# Antibody replacements at an acidic surface of galactosyldiacylglycerol synthase

The binder, an antibody Fv, covered two helical stretches of a galactosyldiacylglycerol synthase sequence from the Terrabacteria group, along with the turn after the second. This surface mixed acidic and glutamine side chains with exposed hydrophobic ones. All structures and outcomes here are computed predictions, and none was checked by experiment.

Target sequence: MVQLFDAASGASLGSISEEQLQFMLDQLEEEAAGDQDYYVNRATLEYFAEQGADPALLELLRRALGEREEMDLRWSR

Starting Fv: VH: QVQLQQPGTELVNPGASLKMSCKTSGYSFSFGMMHWVKQTPGQGLEWIGAINVFDGSTSYSQKFKGKATLTTDTSSSTAYMQLSSLTSEDSAVYYCARPFKGNKDYWGQGTSVTVSS VL: QIVLTQSPSSLAVSVGEKVTLSCKSSQSLYSSKLGQNLLAWYQQKSGRSPKLLLHWASTRQSGVPDRFTGSGSGTDFTLTISSVKAEDLAVYYCQQYLNGIYTFGGGTKLEIK

The two are predicted to dock like this:
Amino acid sequence: MVQLFDAASGASLGSISEEQLQFMLDQLEEEAAGDQDYYVNRATLEYFAEQGADPALLELLRRALGEREEMDLRWSR
Amino acid sequence: QVQLQQPGTELVNPGASLKMSCKTSGYSFSFGMMHWVKQTPGQGLEWIGAINVFDGSTSYSQKFKGKATLTTDTSSSTAYMQLSSLTSEDSAVYYCARPFKGNKDYWGQGTSVTVSS
Amino acid sequence: QIVLTQSPSSLAVSVGEKVTLSCKSSQSLYSSKLGQNLLAWYQQKSGRSPKLLLHWASTRQSGVPDRFTGSGSGTDFTLTISSVKAEDLAVYYCQQYLNGIYTFGGGTKLEIK
Repeated sequence: MVQLFDAASGASLGSISEEQLQFMLDQLEEEAAGDQDYYVNRATLEYFAEQGADPALLELLRRALGEREEMDLRWSR
Repeated sequence: QVQLQQPGTELVNPGASLKMSCKTSGYSFSFGMMHWVKQTPGQGLEWIGAINVFDGSTSYSQKFKGKATLTTDTSSSTAYMQLSSLTSEDSAVYYCARPFKGNKDYWGQGTSVTVSS
Repeated sequence: QIVLTQSPSSLAVSVGEKVTLSCKSSQSLYSSKLGQNLLAWYQQKSGRSPKLLLHWASTRQSGVPDRFTGSGSGTDFTLTISSVKAEDLAVYYCQQYLNGIYTFGGGTKLEIK
């Protein structure tokens, strides 16, 4: 299992599977070596839905984003 | 290591139906989209449709509504396309693809379908 | 029903020449939600499956040589090969993926003299 965090607040967002993480990484190019922040916004989540994202992943991300326009994610294993 | 395995050839009679497979390995088949593409010599690539492998929802090109039916079997990690009421116009190569994934793009090798006269 | 029109339908060039392939869309492919043009370029060599070269009009896939450059926005898009190599013999397709309904262009056949 992979633990997700809100990069700005450090808050735990819950756990996701390796498969859910790989889906997210497959949708956007990886840019940096080492620690990785993953930018998402409302449109990113809609794009994930169009690409067949796991509904559990979408619900977690939508809840985490809430009323905000955007957020950065971090994960740890 | 990711593979989309398709049968190489299918010979079928006019008027029949054909259900072809796309067996996946090297990644999870729990969610995501599987796409199907037709290619005939001289007409290039045509998108047939896509299926959400989690909930089975589908979208189709208007041209292929009523001709193609997309399904999945998650227990065997296999996507299927059924073509109905085959004619010589259905003779083509058919690809399954997990397309456009940022860094990675996976295609089957294609199934060559020949509808005998 | 987005139609993509590619030109030229074919061309032949010598190794080392610059080539420019056109793809015109009947509708804008710009997504204000994603801030991107939802156009891809594919290369297909004879007897092989298509290979994705570029997505978002201009973003190269991993492992694609930098001689392949995508440009354009809205309805007019271009694939440029700055110095053609013999291995670039292929048919090149553009593809739109706006709104979950996909279409391909008719393709441009690139031949090497």

Residues are numbered sequentially along each chain, without an antibody numbering scheme.

## CDR-L1 and the aromatic contacts

The first variant, light-chain Q36→K in CDR-L1, ranked better than the start and was kept. Neither side chain held a consistent contact with the target, and light-chain K33 lost its salt bridge to target E46. Positive charge may have suited the acidic surface, but the contacts did not explain the gain.

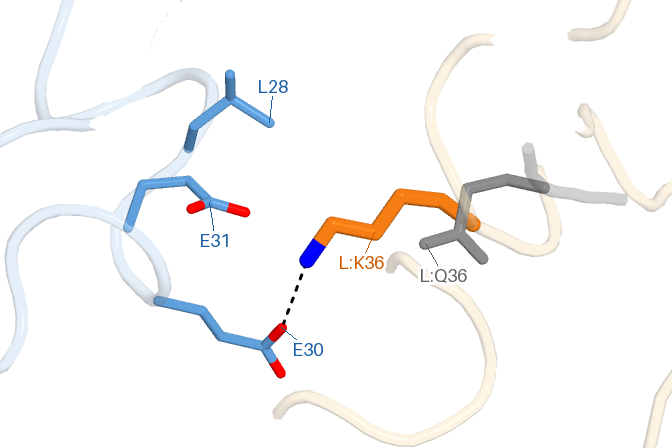
Light-chain Q36→K near target L28, E30 and E31, with the old side chain gray, the new one orange and target residues blue. The close-ups each come from a single predicted structure, whose polar contacts are dashed; the text follows the consensus of the predictions, so the two can differ.

Combining heavy-chain F31→S, heavy-chain F54→I and light-chain Y102→L gave a variant that ranked far worse. Previously, F31 had rested against target E19, F23, A53 and D54, F54 had covered target P55, and Y102 had hydrogen-bonded to target Q51. Afterwards the complex could not be modelled reliably. Losing so much aromatic surface and a hydroxyl was a plausible cause, though no single replacement could be blamed.

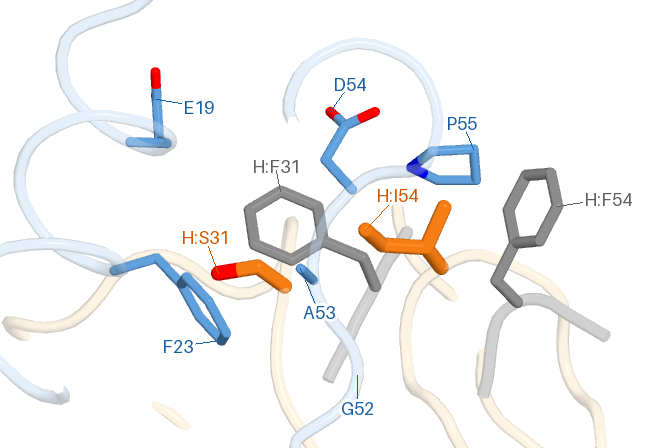
Heavy-chain F31→S and F54→I with target E19, F23, G52, A53, D54 and P55.

## CDR-H3 and its neighbouring loops

Heavy-chain G102→L in CDR-H3 ranked worse than the best design so far. Glycine had only grazed target D26, and leucine did the same, apparently adding bulk without finding a surface to cover.

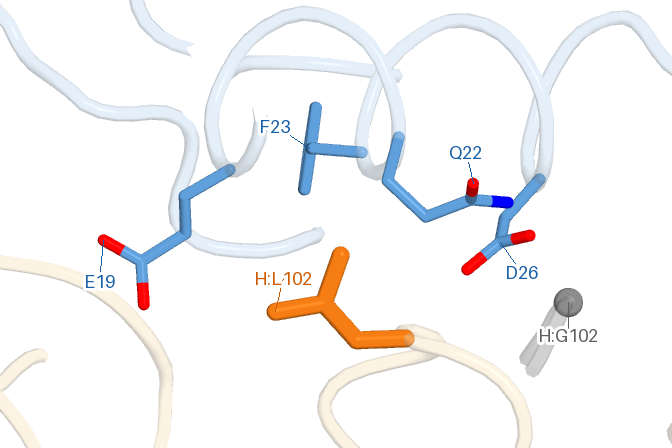
Heavy-chain G102→L with target E19, Q22, F23 and D26, the old binder overlaid on the new pose.

Heavy-chain K101→L together with G102→L ranked better, and both were carried forward. K101 had brushed target D26, Q27 and Y47, whereas L101 brushed only D26. L102 now lay against target Q22, and both it and heavy-chain N103 made backbone hydrogen bonds to D26. Light-chain T59 and Y97 also gained contact with target E29 and Y47, respectively.

Since L102 alone had ranked worse, its effect depended on its neighbour. Replacing the lysine perhaps let the loop settle differently against the helix, although K101→L was never tried alone.

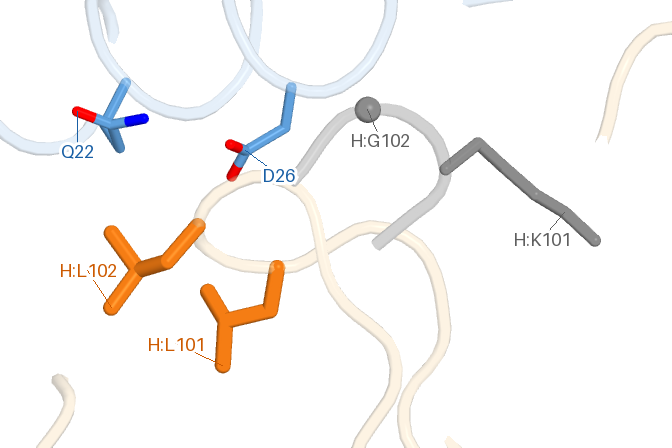
Heavy-chain K101→L and G102→L with target Q22 and D26, the old binder overlaid on the new pose.

With heavy-chain F100→P, the ranking stayed about level, so phenylalanine was retained. Its ring had made only glancing contact with target D26, Q27, Y47 and Q51, and proline still skimmed D26. In this background the loop seemed able to do without the ring.

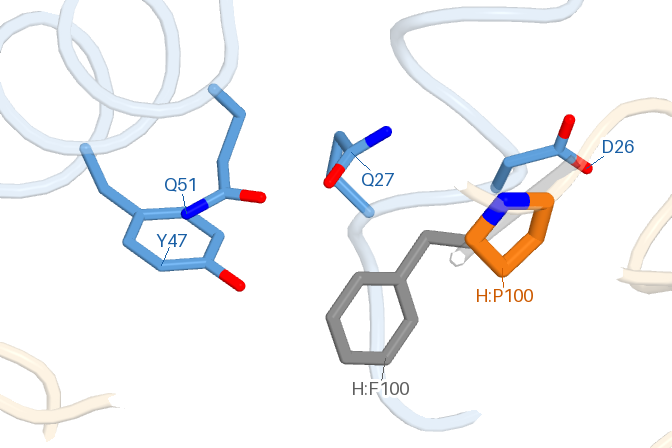
Heavy-chain F100→P with target D26, Q27, Y47 and Q51.

A variant pairing light-chain K33→R with light-chain Y97→L ranked worse. Arginine kept the contact with target A43 and formed salt bridges to target E46 and E50, but the backbone hydrogen bond to target N41 disappeared. In CDR-L3, leucine failed to keep the tyrosine's contact with target Y47. Either loss could have outweighed the new charge pairs.

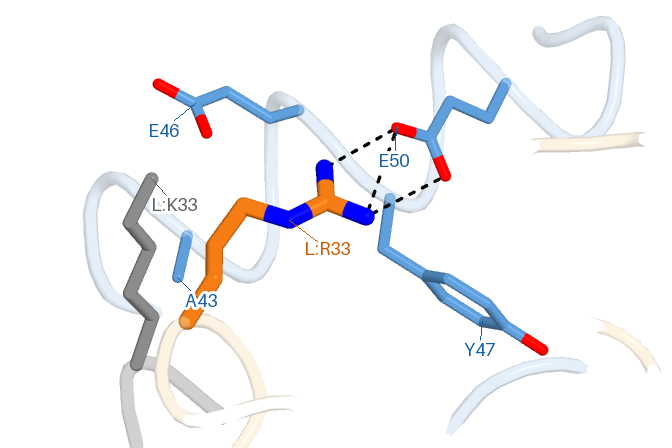
Light-chain K33→R with target A43, E46, Y47 and E50.

Heavy-chain N103→F ranked better and joined the best design so far. Asparagine had offered only its backbone hydrogen bond to target D26. Phenylalanine preserved that bond and spread across target Q22, L25, D26 and E29. Even charged and polar side chains have carbon stems that a ring can cover, which probably helped here.

Nearby, heavy-chain F100 settled against target Q27, while light-chain K36 met target L28 and switched its salt bridge from E29 to E30. Light-chain W56 and T59 lost their contacts with target E29.

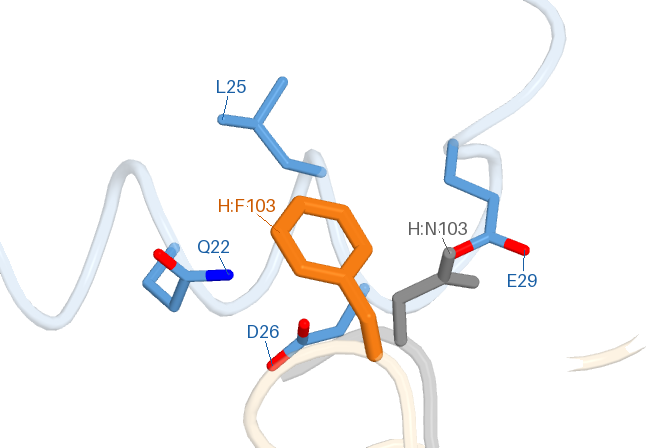
Heavy-chain N103→F with target Q22, L25, D26 and E29.

The next variant, heavy-chain F100→I, ranked far worse. F100 had by now been lying against target D26 and Q27, but isoleucine met Q51 instead. Heavy-chain L102 gained contact with target D26, yet the backbone hydrogen bonds from heavy-chain F103 to D26 and light-chain K33 to N41 were lost, as was light-chain K36's contact with L28.

These scattered changes suggested that the branched side chain had shifted the binder. Proline had been tolerated before F103 arrived, so the result did not establish a general need for an aromatic ring.

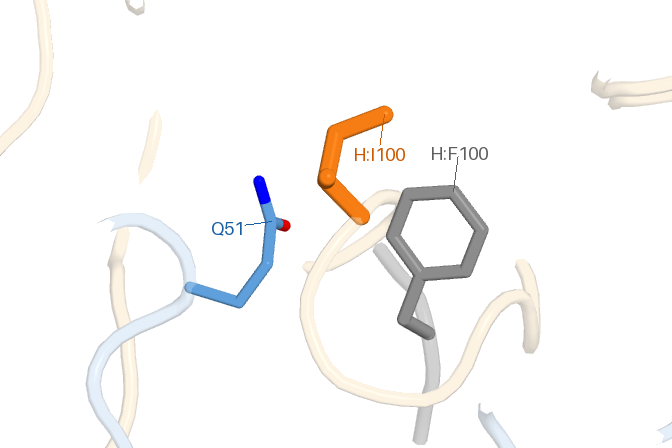
Heavy-chain F100→I with target Q51, the old binder overlaid on the new pose.

Heavy-chain F54→Y, heavy-chain L101→Y and light-chain Q61→A together ranked better, and all three were kept. Their own contacts hardly changed: Y54 still covered target P55, Y101 only grazed target D26, and light-chain position 61 remained without a lasting partner.

Elsewhere, heavy-chain F103 extended to target E30 and E31, and light-chain T59 reached E30. Light-chain K36 lost its salt bridges to those glutamates, and heavy-chain F100 lost contact with target Q27. Closer packing over the acidic loop may have helped, but the gain could not be assigned to one replacement.

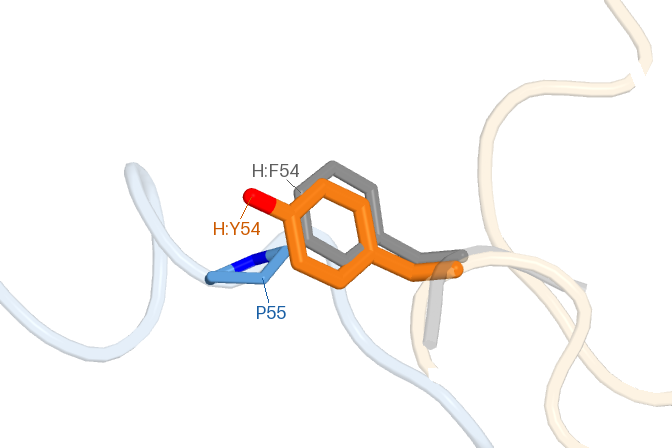
Heavy-chain F54→Y with target P55.

## Around the second helix and the acidic loop

In CDR-H1, heavy-chain M33→R ranked worse than the best design so far. Methionine had lain across target Q51 and G52. Arginine stayed against Q51 and hydrogen-bonded to the backbone of target E50, but left G52. This helix end seemed better served by a flexible nonpolar side chain than by a charged one.

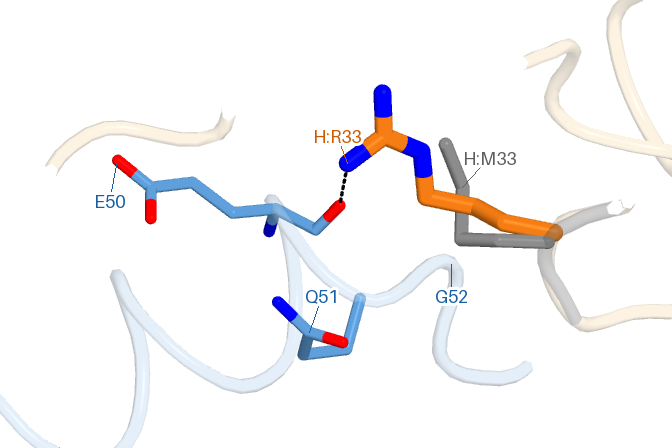
Heavy-chain M33→R with target E50, Q51 and G52.

The ranking was far worse after light-chain Y97→E. Tyrosine had been only lightly touching target Y47, yet with glutamate no dependable docking arrangement emerged. That slight contact hardly explained such a drop. Repulsion from the acidic target or loss of the ring's support for surrounding loops may have contributed.

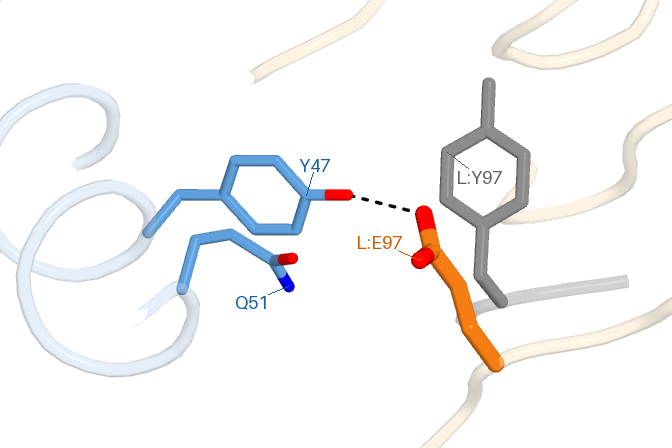
Light-chain Y97→E with target Y47 and Q51.

Light-chain S62→G in CDR-L2 left the ranking essentially unchanged and was not adopted. Serine had hydrogen-bonded to target E31, while glycine merely brushed it. The bond apparently contributed little, as is common where water can substitute.

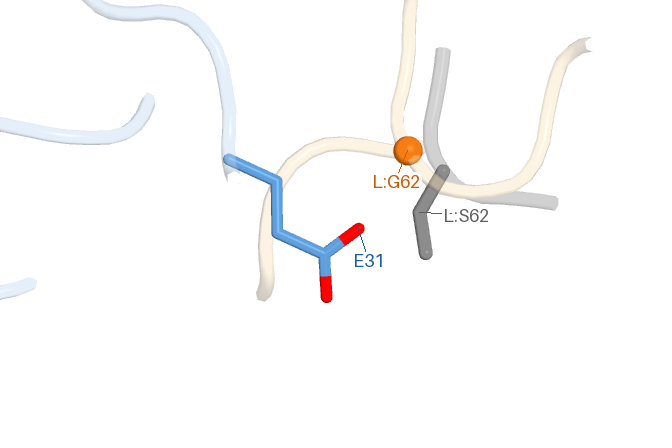
Light-chain S62→G with target E31.

Light-chain L38→P ranked better and was carried forward. Leucine had just reached target Y47, and proline made no persistent target contact. The contacts did not account for the improvement, though proline may have restricted CDR-L1 to a useful shape.

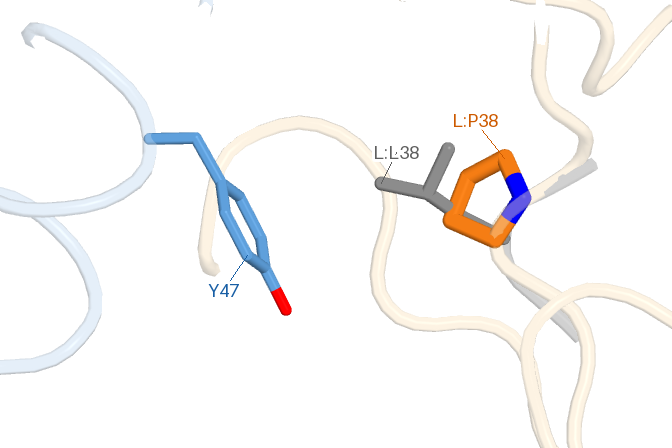
Light-chain L38→P with target Y47.

Tried on its own, light-chain K33→R ranked worse. Arginine again kept target A43 and formed salt bridges to E46 and E50 while giving up the backbone hydrogen bond to N41. Light-chain G100 also lost its backbone hydrogen bond to target E50. As in the earlier pairing, exposed salt bridges seemed a poor exchange for backbone contacts.

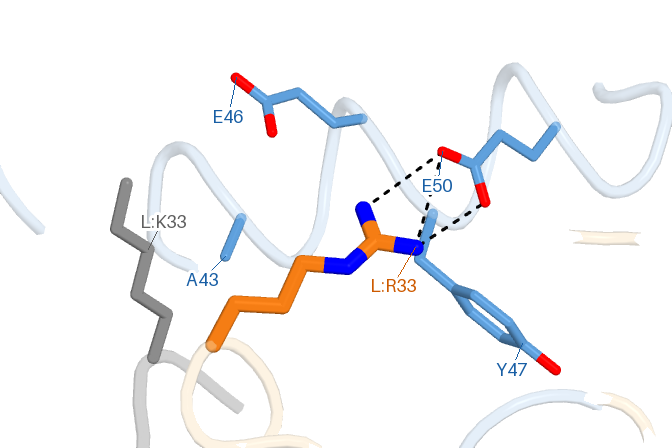
Light-chain K33→R with target A43, E46, Y47 and E50.

Heavy-chain N52→Q in CDR-H2 also ranked worse. Asparagine had sat at the edge of contact with target A49 and G52, whereas the longer glutamine hydrogen-bonded to the A49 backbone and pressed against G52. Meanwhile, heavy-chain F31 moved onto target P55 and left E19, F23 and A53. The local gain probably came at the expense of that ring's broader contact.

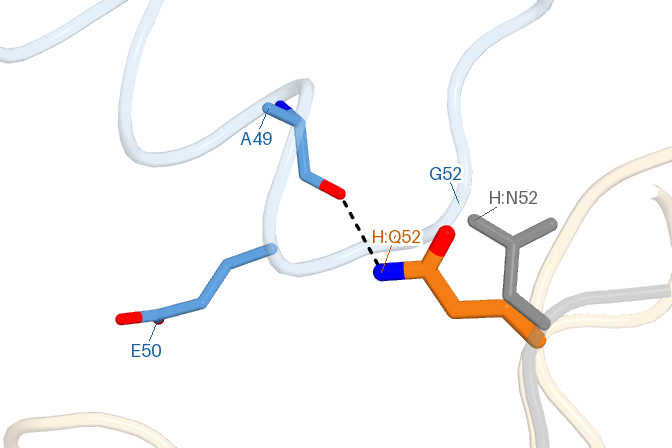
Heavy-chain N52→Q with target A49, E50 and G52.

## The whole interface

The best design overall carried heavy-chain F54→Y, K101→Y, G102→L and N103→F, plus light-chain Q36→K, L38→P and Q61→A. It ranked far better than the start, and its interface was predicted with confidence.

Final Fv: VH: QVQLQQPGTELVNPGASLKMSCKTSGYSFSFGMMHWVKQTPGQGLEWIGAINVYDGSTSYSQKFKGKATLTTDTSSSTAYMQLSSLTSEDSAVYYCARPFYLFKDYWGQGTSVTVSS VL: QIVLTQSPSSLAVSVGEKVTLSCKSSQSLYSSKLGKNPLAWYQQKSGRSPKLLLHWASTRASGVPDRFTGSGSGTDFTLTISSVKAEDLAVYYCQQYLNGIYTFGGGTKLEIK

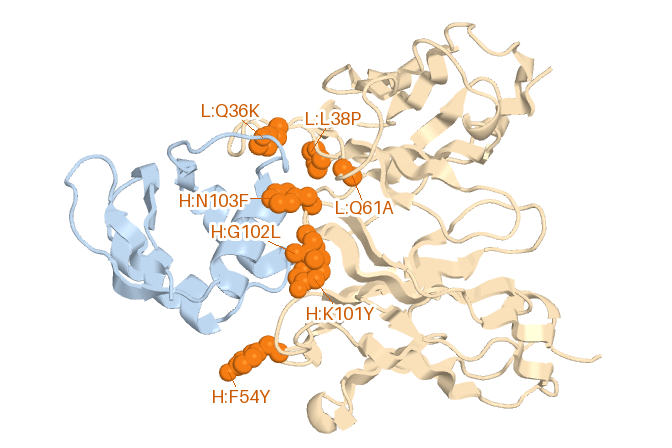
The final complex, with the target pale blue, the binder pale orange and side chains that differ from the start shown as orange spheres.

Along the first helix, the predictions favored hydrophobic CDR-H3 side chains with backbone hydrogen bonds to target D26. Heavy-chain L102 covered target Q22, provided position 101 was also changed from lysine, and heavy-chain F103 covered target L25 and the E29–E31 loop. Around target Q51–P55, they favored keeping heavy-chain F31 and Y54 aromatic, M33 nonpolar and N52 short, with the backbone of heavy-chain G32 bonded to target G52.

On the light-chain side, the favored design placed L34, W56 and Y97 around target Y47, with Y102 hydrogen-bonded to target Q51. It had lysines at light-chain 33 and 36 and proline at 38. The predictions argued against glutamate at light-chain 97, isoleucine at heavy-chain 100, arginine at position 33 of either chain, and stripping several aromatic contacts at once. Despite the target's acidity, they did not favor new salt bridges or hydrogen bonds that displaced existing packing or backbone contacts.